Client: The target is a Collinsella nucleotidyl transferase of the AbiEii/AbiGii toxin family. Where is my nanobody expected to sit on it?

Target: MARSAVEGLQEFQQHMQEAAGSYALIGGTACDILLAEAGLSFRATHDFDVVIVAGDRLPQTAEAIWTLVRDGGYRCGWGEGKGSCFYRFTEPKRPGYPHMIELFAKCPDFLKGREGIDVAPIHVDENISSLSAILLDDAYYSLFLQGIRTVGGVSVLGTEYIVPFKAKAYLDLKARREAGENVDSRKVKKHKRDALRLAQLLGESEGVDLRGELKDDMLAFVKDCEVGDVNLKQIGVAGATMVQLLETMKATYGLIG

Starting nanobody: EVQLVESGGGLVQPGGSLRLSCAASGFSIGSNISIGWVRRAPGKGEELVARINPSDGTTSYADSVKGRFTISADISKNTAYLQMNSLRVEDTAVYYCAKIYYYRLLKKYTVEYWGQGTLVTVSS

Folding the sequences together gives this model.
């Protein structure tokens, strides 16, 4: 039975127990947890990408995060968006804590008023701005809320739900790079690779019927994969062809064509 | 609430037969899901003995039981069955009905819900 080897996961889980279901990990750590559940390894990952659920439990979630940050002795960075906020916690002083935590909240004052937090402004880079735009979209945020599940005592965005997010992130960053923005091509390719690796985990399920822009985005991603030349074996997909992966995605998401 | 209720276990001599049943409630086995039997014996890990997805009729069997065991399902009764023939002493185990998430491309599984288990003892 494989288990995630991400540093700090046990400490994160312990601190976040009371916030279960009120947040979800996305990004590389979520992918590692999901792939490990299926007995697969993932690429080395150090960052925890966390999305906070807005609602009545926000104070309990905020308290859990604050305790984690204070106990770990993190440097705290903060950035404000349109009705949202980002926090970046780095350089923990205690061993066994997550190396970096990036937190998105649809609440500009999520940690406001927490005594002992000395935060500095952060620069909002292309990854943060892309994630923010995706999560501020009502369709994608609704999808996020549907997909929160618990694995090993940690809330994560489930496989069927995180694949559309990775696909959208890839398409978004690719388009920004093609428009001339200084976007690292490795980061763009990473999202596509993660989506394809996760597609191996799409199995027998009721599926997720994507509609409107969600459907259009997944179709665009499928088309991008059809015309691309990705070496699946090099990215750790040894047991499936691109045709098989794409057919599995089409079945999972109700894509016709 | 998902429930899986096994029946049909017991004591049987080598070479004999048993038929296990698993009555499911809280979901339809006719959905795109897998239901099957996982067994545990002392000193051995768990083994997925047999799996069926009743919606498309696909099945999988452990190598140790191929040709001897047959899994089937009756969607109208929401029940799965495991016909176990030519039983051997090494088939002695607790057999759990399970609703499983089957990773078709990986040919691997995780158990979403477990039944309570039924003991099968193969002994002279």
């Amino acid at each position: 039975m494989a288990r995630s080897a991400v540093e700090g996961l046990q400490e994160f889980q312990q601190h976040m127990q009371e916030a279960a279901g009120s947040y979800a990990l996305i990004g590389g750590t979520a992918c590692d947890i999901l792939l490990a559940e299926a007995g697969l390894s993932f690429r080395a990952t150090h960052d925890f990408d966390v999305v906070i659920v807005a609602g009545d439990r926000l104070p309990q979630t905020a308290e859990a995060i604050w305790t984690l940050v204070r106990d770990g002795g993190y440097r705290c960075g903060w950035g404000e968006g349109k009705g949202s906020c980002f926090y970046r916690f780095t350089e923990p002083k205690r061993p066994g804590y997550p190396h970096m935590i990036e937190l998105f909240a649809k609440c500009p004052d999520f940690l406001k008023g927490r005594e002992g937090i000395d935060v500095a402004p952060i620069h909002v880079d292309e990854n943060i701005s892309s994630l923010s735009a995706i999560l501020l979209d009502d369709a994608y945020y609704s999808l996020f809320l549907q997909g929160i599940r618990t694995v090993g005592g940690v809330s994560v965005l489930g496989t069927e739900y995180i694949v559309p997010f990775k696909a959208k992130a890839y398409l978004d960053l690719k388009a920004r790079r093609e428009a001339g923005e200084n976007v690292d091509s490795r980061k763009v390719k990473k999202h596509k690779r993660d989506a394809l690796r996760l597609a191996q985990l799409l199995g027998e399920s009721e599926g997720v019927d994507l509609r409107g822009e969600l459907k259009d985005d997944m179709l665009a991603f499928v088309k991008d994969c059809e015309v691309g030349d990705v070496n699946l074996k090099q990215i750790g997909v040894a047991g499936a062809t691109m045709v098989q992966l794409l057919e599995t995605m089409k079945a999972t998401y109700g894509l016709i064509g | 609430e998902v429930q899986l209720v096994e029946s049909g276990g017991g004591l049987v001599q080598p070479g004999g037969s048993l038929r296990l049943s698993c009555a499911a409630s809280g979901f339809s086995i006719g959905s795109n899901i897998s239901i099957g039997w996982v067994r545990r014996a002392p000193g051995k890990g768990e083994e997925l003995v047999a799996r069926i997805n009743p919606s498309d009729g696909t099945t999988s069997y452990a190598d140790s039981v191929k040709g001897r065991f047959t899994i089937s399902a009756d969607i109208s009764k929401n029940t799965a069955y495991l016909q176990m023939n030519s039983l051997r002493v090494e088939d002695t185990a607790v057999y759990y009905c399970a609703k499983i998430y089957y990773y078709r491309l990986l040919k691997k599984y995780t158990v979403e819900y477990w039944g309570q288990g039924t003991l099968v003892t193969v002994s002279s």

Consultant: The site centers on the target's Leu202–Glu206 loop, flanked by helices bearing Glu37, Ala38, Leu201 and Gln244 through Thr252. All three nanobody CDRs meet target Glu204, and CDR3 also reaches the helices. Numbering runs sequentially along each chain, without an antibody scheme. All structures and outcomes here are computed, with no experimental confirmation.

Client: With the starting nanobody as the current lead, which way does binding change for Tyr103Leu plus Thr110His, both in CDR3?

Consultant: Binding is predicted to deteriorate, so neither mutation is kept. In the lead, Tyr103 rests against target Ala38 and Leu201, while Thr110 only grazes target Glu37. The variant cannot be placed reliably on the target, so there are no new contacts to explain the loss.

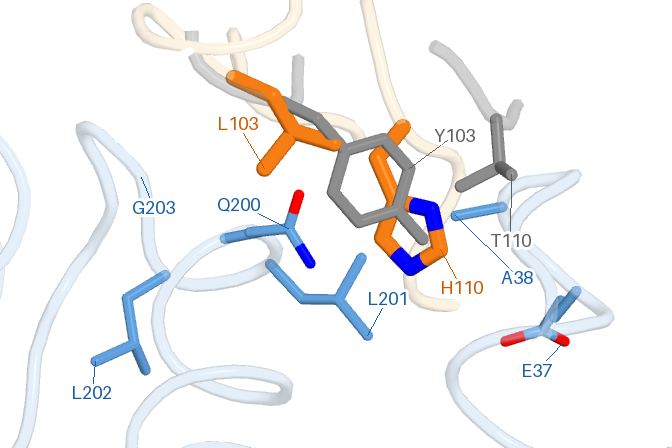
Tyr103Leu and Thr110His near target Glu37, Ala38 and Leu201, with old side chains gray, new ones orange and target residues blue. Dashes in these pictures mark polar contacts in a single prediction; the discussion ignores those that don't recur across predictions.

Client: Is Tyr101His with Leu105Met, also in CDR3, likely to gain or lose affinity?

Consultant: Likely neither; predicted affinity holds, and the lead stays. His101 gives up the tyrosine's hydrogen bonds to the backbone of target Leu201 and Gly203, and binder Tyr102 loses its packing against target Glu204. Met105 keeps the leucine's contact with target Leu245 and adds Gln200, Ala240 and Thr248. The losses and gains may cancel.

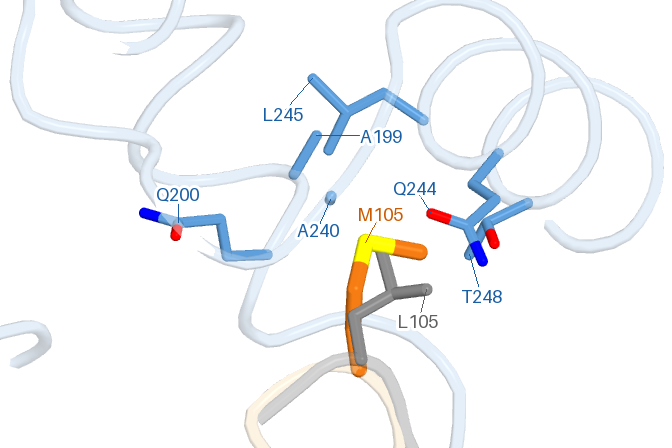
Leu105Met among target Gln200, Ala240, Leu245 and Thr248.

Client: In what direction, if any, would Tyr102His move binding?

Consultant: Upward, in the prediction, making this the current lead. Both rings lie against target Glu204, but His102 adds a backbone-to-backbone hydrogen bond with it. Binder Arg104 gains a similar bond with target Leu202 and touches Thr248, although binder Leu106 leaves target Leu40 and Gln200. A smaller side chain may let CDR3 pair more closely with the target loop.

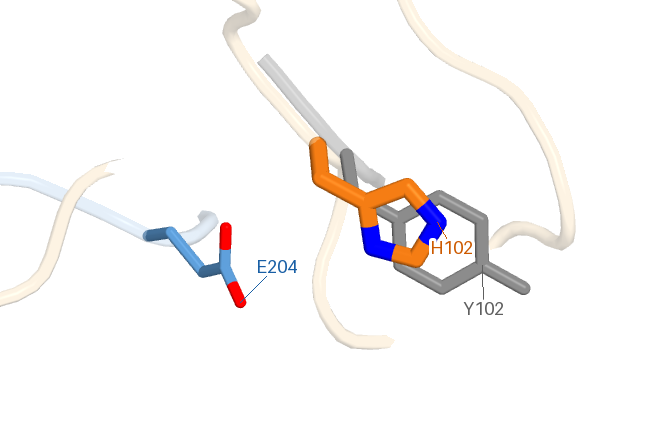
Tyr102His beside target Glu204.

Client: How does binding change with Asn32Gln in CDR1 plus Leu105Trp?

Consultant: It is expected to deteriorate, and the pair is dropped. Gln32 preserves the backbone hydrogen bond with target Ser205. Trp105 reaches target Ala240 and hydrogen-bonds to Thr248, but loses the leucine's contact with target Leu245. That hydrophobic contact may matter, though this step cannot separate the two mutations.

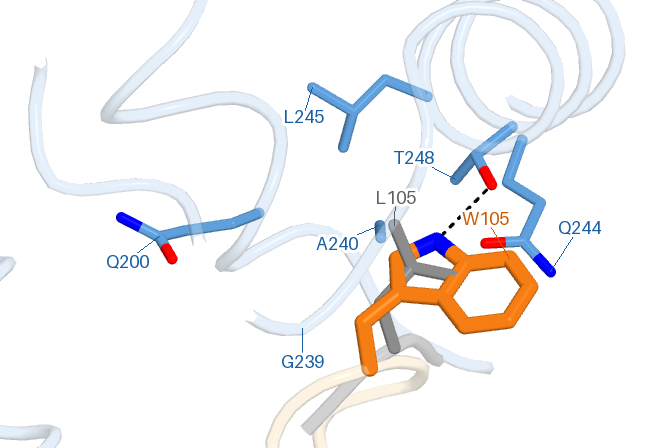
Leu105Trp near target Ala240, Gln244, Leu245 and Thr248.

Client: Would Arg104Lys with Leu105Gly gain or lose affinity?

Consultant: It is predicted to lose a great deal, so the lead stands. Lys104 retains the backbone bond with target Leu202 but lacks the arginine's hydrogen bond to target Gly203. Gly105 makes a backbone bond with target Gln200, yet has no side chain to cover target Gln244 and Leu245. Lost packing and a more flexible CDR3 could both contribute.

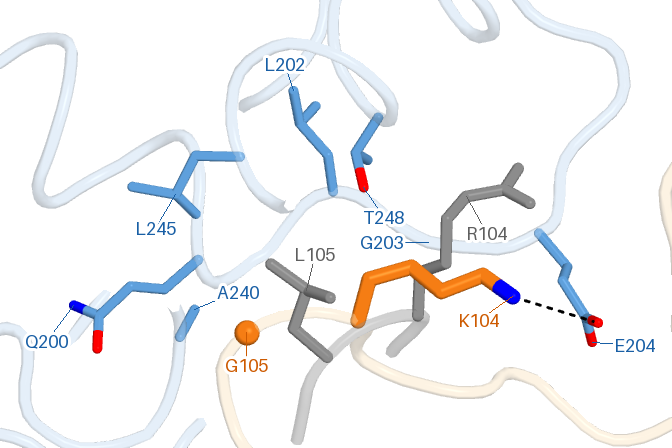
Arg104Lys and Leu105Gly with target Gln200, Leu202, Gly203 and Leu245.

Client: Which way would Asn53Arg in CDR2, together with Thr110Arg, move binding?

Consultant: Upward, as modelled, and both join the current lead. Asn53 and Thr110 hydrogen-bond to target Glu204 and Glu37 respectively, and the arginines turn these into salt bridges. Matching the acidic surface plausibly helps, even though Arg110 comes near the target's positively charged Arg149. This step alone cannot divide the credit.

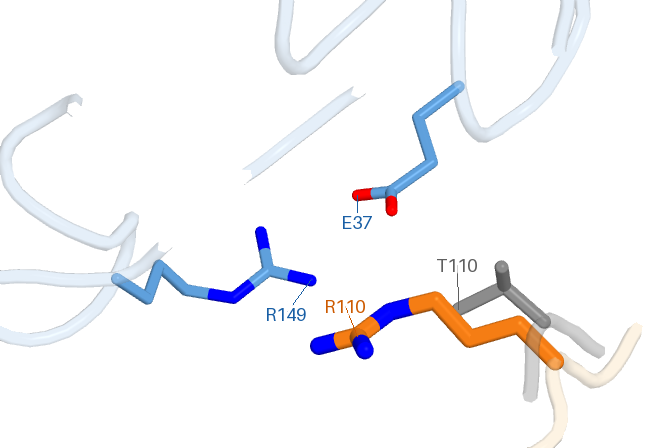
Thr110Arg beside target Glu37 and Arg149.

Client: What happens to binding with His102Val and Arg104Tyr?

Consultant: Predicted binding improves, and both are carried forward. Val102 keeps the histidine's backbone bond and packing with target Glu204, so those need no ring. Tyr104 retains the backbone bond with target Leu202, trading the arginine's hydrogen bonds to target Gly203, Thr248 and Thr252 for added packing against Leu202 and Ala251. Binder Leu105 also reaches target Thr248, while binder Tyr101 loses target Glu160. An aromatic ring may suit this partly nonpolar patch, but the valine could contribute too.

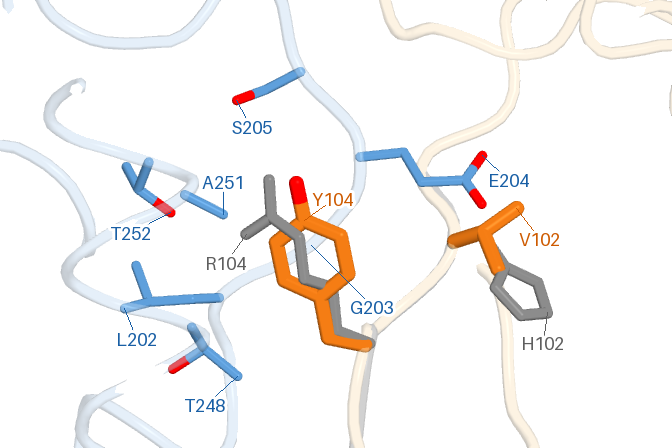
His102Val and Arg104Tyr with target Leu202, Glu204, Thr248 and Ala251.

Client: Is Leu106Met, further along CDR3, likely to gain or lose affinity?

Consultant: Computed affinity holds, so the leucine stays. It touches target Leu40, and methionine keeps that contact while adding target Leu201. Either hydrophobic side chain seems adequate, and the extra contact brings no evident benefit.

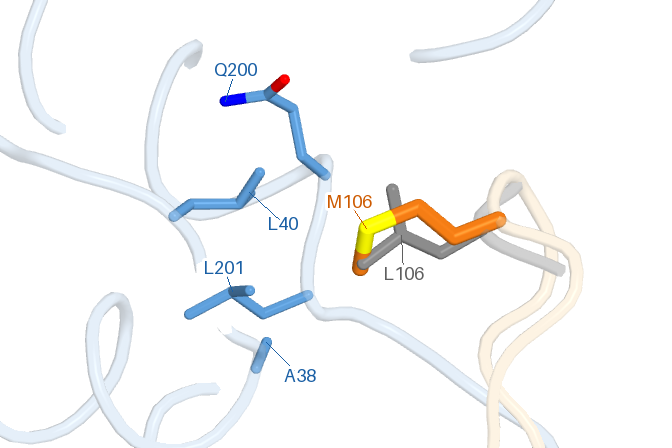
Leu106Met near target Leu40 and Leu201.

Client: In what direction would Ile33Lys in CDR1, with Leu105Tyr, move binding?

Consultant: Downward, by prediction, leaving the lead unchanged. Position 33 shifts from target Ser205 to Glu206. Tyr105 keeps the leucine's contacts, adds target Ala240, and hydrogen-bonds to Thr248 and the Gln244 backbone. However, binder Lys99 loses its salt bridge with target Glu206, and binder Tyr104 loses target Ala251. These indirect losses may outweigh the local gains.

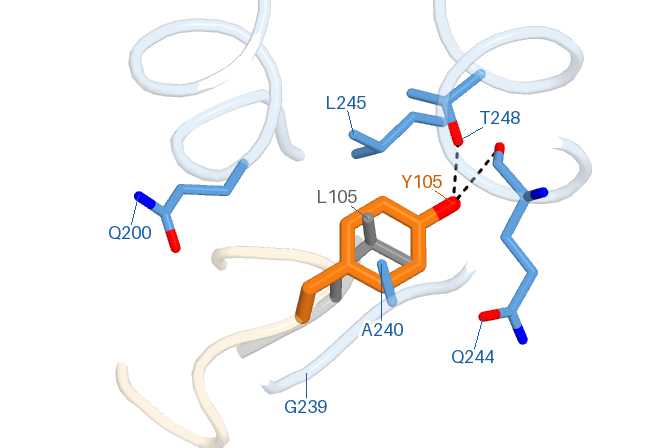
Leu105Tyr among target Ala240, Gln244, Leu245 and Thr248.

Client: Does Ile33Pro alone change binding in either direction?

Consultant: No real change is predicted, and Ile33 remains. Proline still lies against target Ser205 and also meets Glu206. Neighboring binder Asn32 exchanges its backbone-to-backbone bond with target Ser205 for another hydrogen bond to that backbone, suggesting that CDR1 can adjust around the rigid ring.

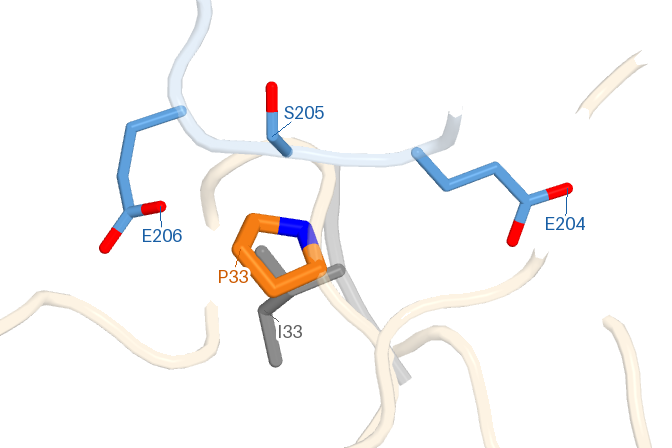
Ile33Pro alongside target Glu204, Ser205 and Glu206.

Client: Would Arg110Tyr gain or lose affinity?

Consultant: It is expected to lose affinity, so Arg110 stays. The arginine packs against target Glu37 and forms a salt bridge with it, whereas tyrosine merely brushes target Arg149. As a single mutation, this suggests that engaging Glu37 is worth more than relieving any repulsion from Arg149.

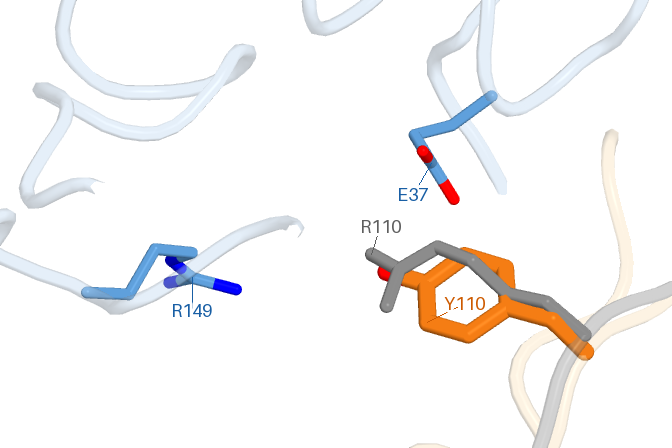
Arg110Tyr near target Glu37 and Arg149.

Client: Where would Ser31Gly plus Asn32Gly, both in CDR1, move binding?

Consultant: Modelled binding stays put, as does the lead. Position 31 hardly reaches the target either way. Gly32 loses the asparagine's packing against target Glu204 but keeps the backbone bond with Ser205, which needs no side chain. Binder Arg53 also loses its salt bridge with target Glu204, hinting that this bridge is dispensable.

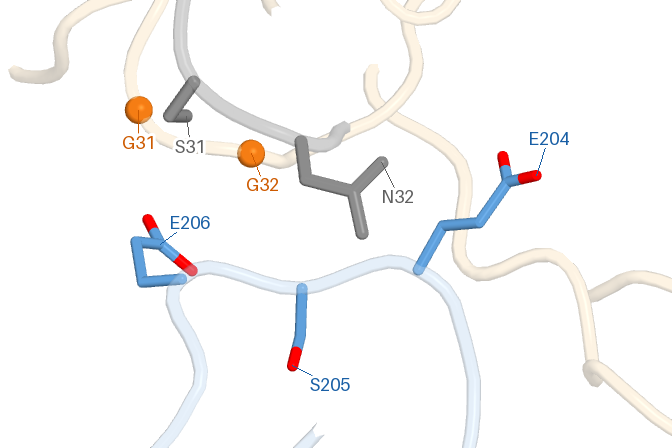
Ser31Gly and Asn32Gly beside target Glu204, Ser205 and Glu206.

Client: How does binding respond to Arg53Tyr with Leu105Tyr?

Consultant: The prediction shows no clear change, so neither is adopted. Tyr53 rests against target Glu204 without the salt bridge, and Tyr105 again adds hydrogen bonds to target Gln244 and Thr248. Binder Lys99 and Tyr104 lose the same contacts as in the Ile33Lys step, so those losses alone cannot explain that earlier decline. The mutation accompanying Tyr105 seems to matter.

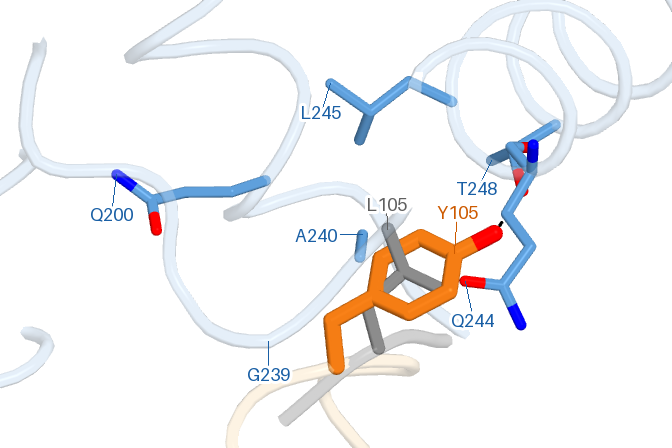
Leu105Tyr with target Ala240, Gln244, Leu245 and Thr248.

Client: Is Lys99Asn, at the start of CDR3, likely to gain or lose affinity?

Consultant: A loss is predicted, and Lys99 is retained. The lysine forms a salt bridge with target Glu206, while the shorter, neutral asparagine makes no lasting target contact. Charge and reach probably both help here.

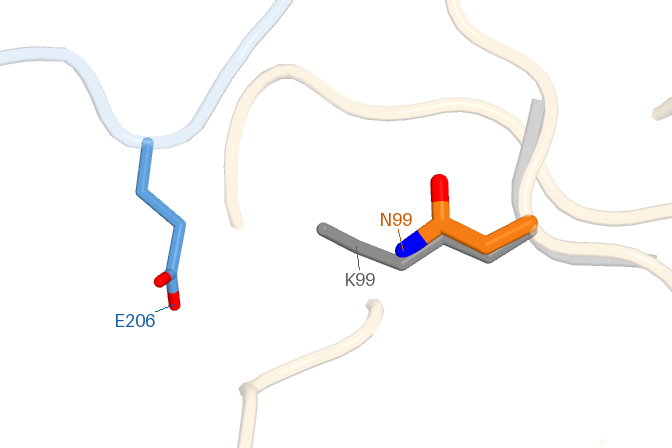
Lys99Asn near target Glu206.

Client: In what direction would Lys108Thr and Arg110Ser, both in CDR3, move binding?

Consultant: Downward, as computed, so the lead holds. Thr108 loses the lysine's hydrogen bond to the backbone of target Ala38, and Ser110 no longer reaches target Glu37. This agrees with the Arg110Tyr step, but leaves the separate cost of changing Lys108 unknown.

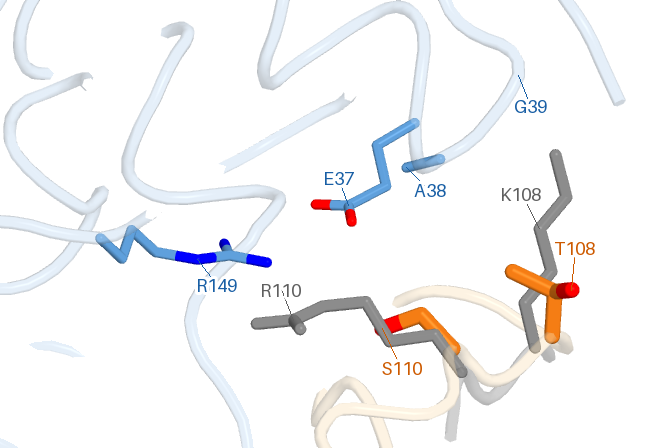
Lys108Thr and Arg110Ser with target Glu37, Ala38 and Arg149.

Client: Which design comes out best overall?

Consultant: The one carrying Asn53Arg, Tyr102Val, Arg104Tyr and Thr110Arg relative to the start. Its predicted binding is far better, and its interface is confidently modelled.

Its sequence: EVQLVESGGGLVQPGGSLRLSCAASGFSIGSNISIGWVRRAPGKGEELVARIRPSDGTTSYADSVKGRFTISADISKNTAYLQMNSLRVEDTAVYYCAKIYVYYLLKKYRVEYWGQGTLVTVSS

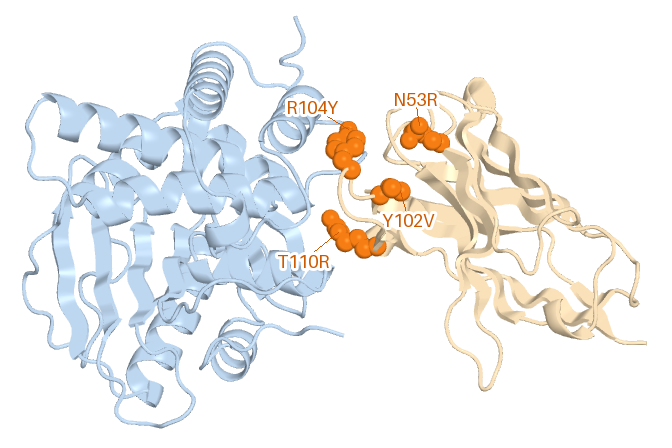
The whole final complex, with the target pale blue, the binder pale orange and side chains that differ from the start as orange spheres.

Client: So what does this target want from a binder?

Consultant: The predictions favor a CDR3 whose backbone pairs with target Glu204 and Leu202 through binder positions 102 and 104. They prefer something smaller than tyrosine at 102, with Val102 and aromatic Tyr104 the best combination tried. Around these, binder Tyr101 hydrogen-bonds to the target backbone, while Tyr103, Leu105 and Leu106 cover target Leu201, Leu245 and Leu40 respectively.

They also favor long, positive side chains at binder positions 99 and 110, facing target Glu206 and Glu37. Binder Ser34 and Arg53 engage target Glu204, though the charge at 53 looks optional, and CDR1 tolerates glycines at 31 and 32 or proline at 33.

The clearest things to avoid are neutral replacements for Lys99 or Arg110. Glycine or tryptophan at 105, leucine at 103, lysine at 33 or 104, and threonine at 108 are also suspect, though each appears only alongside another mutation.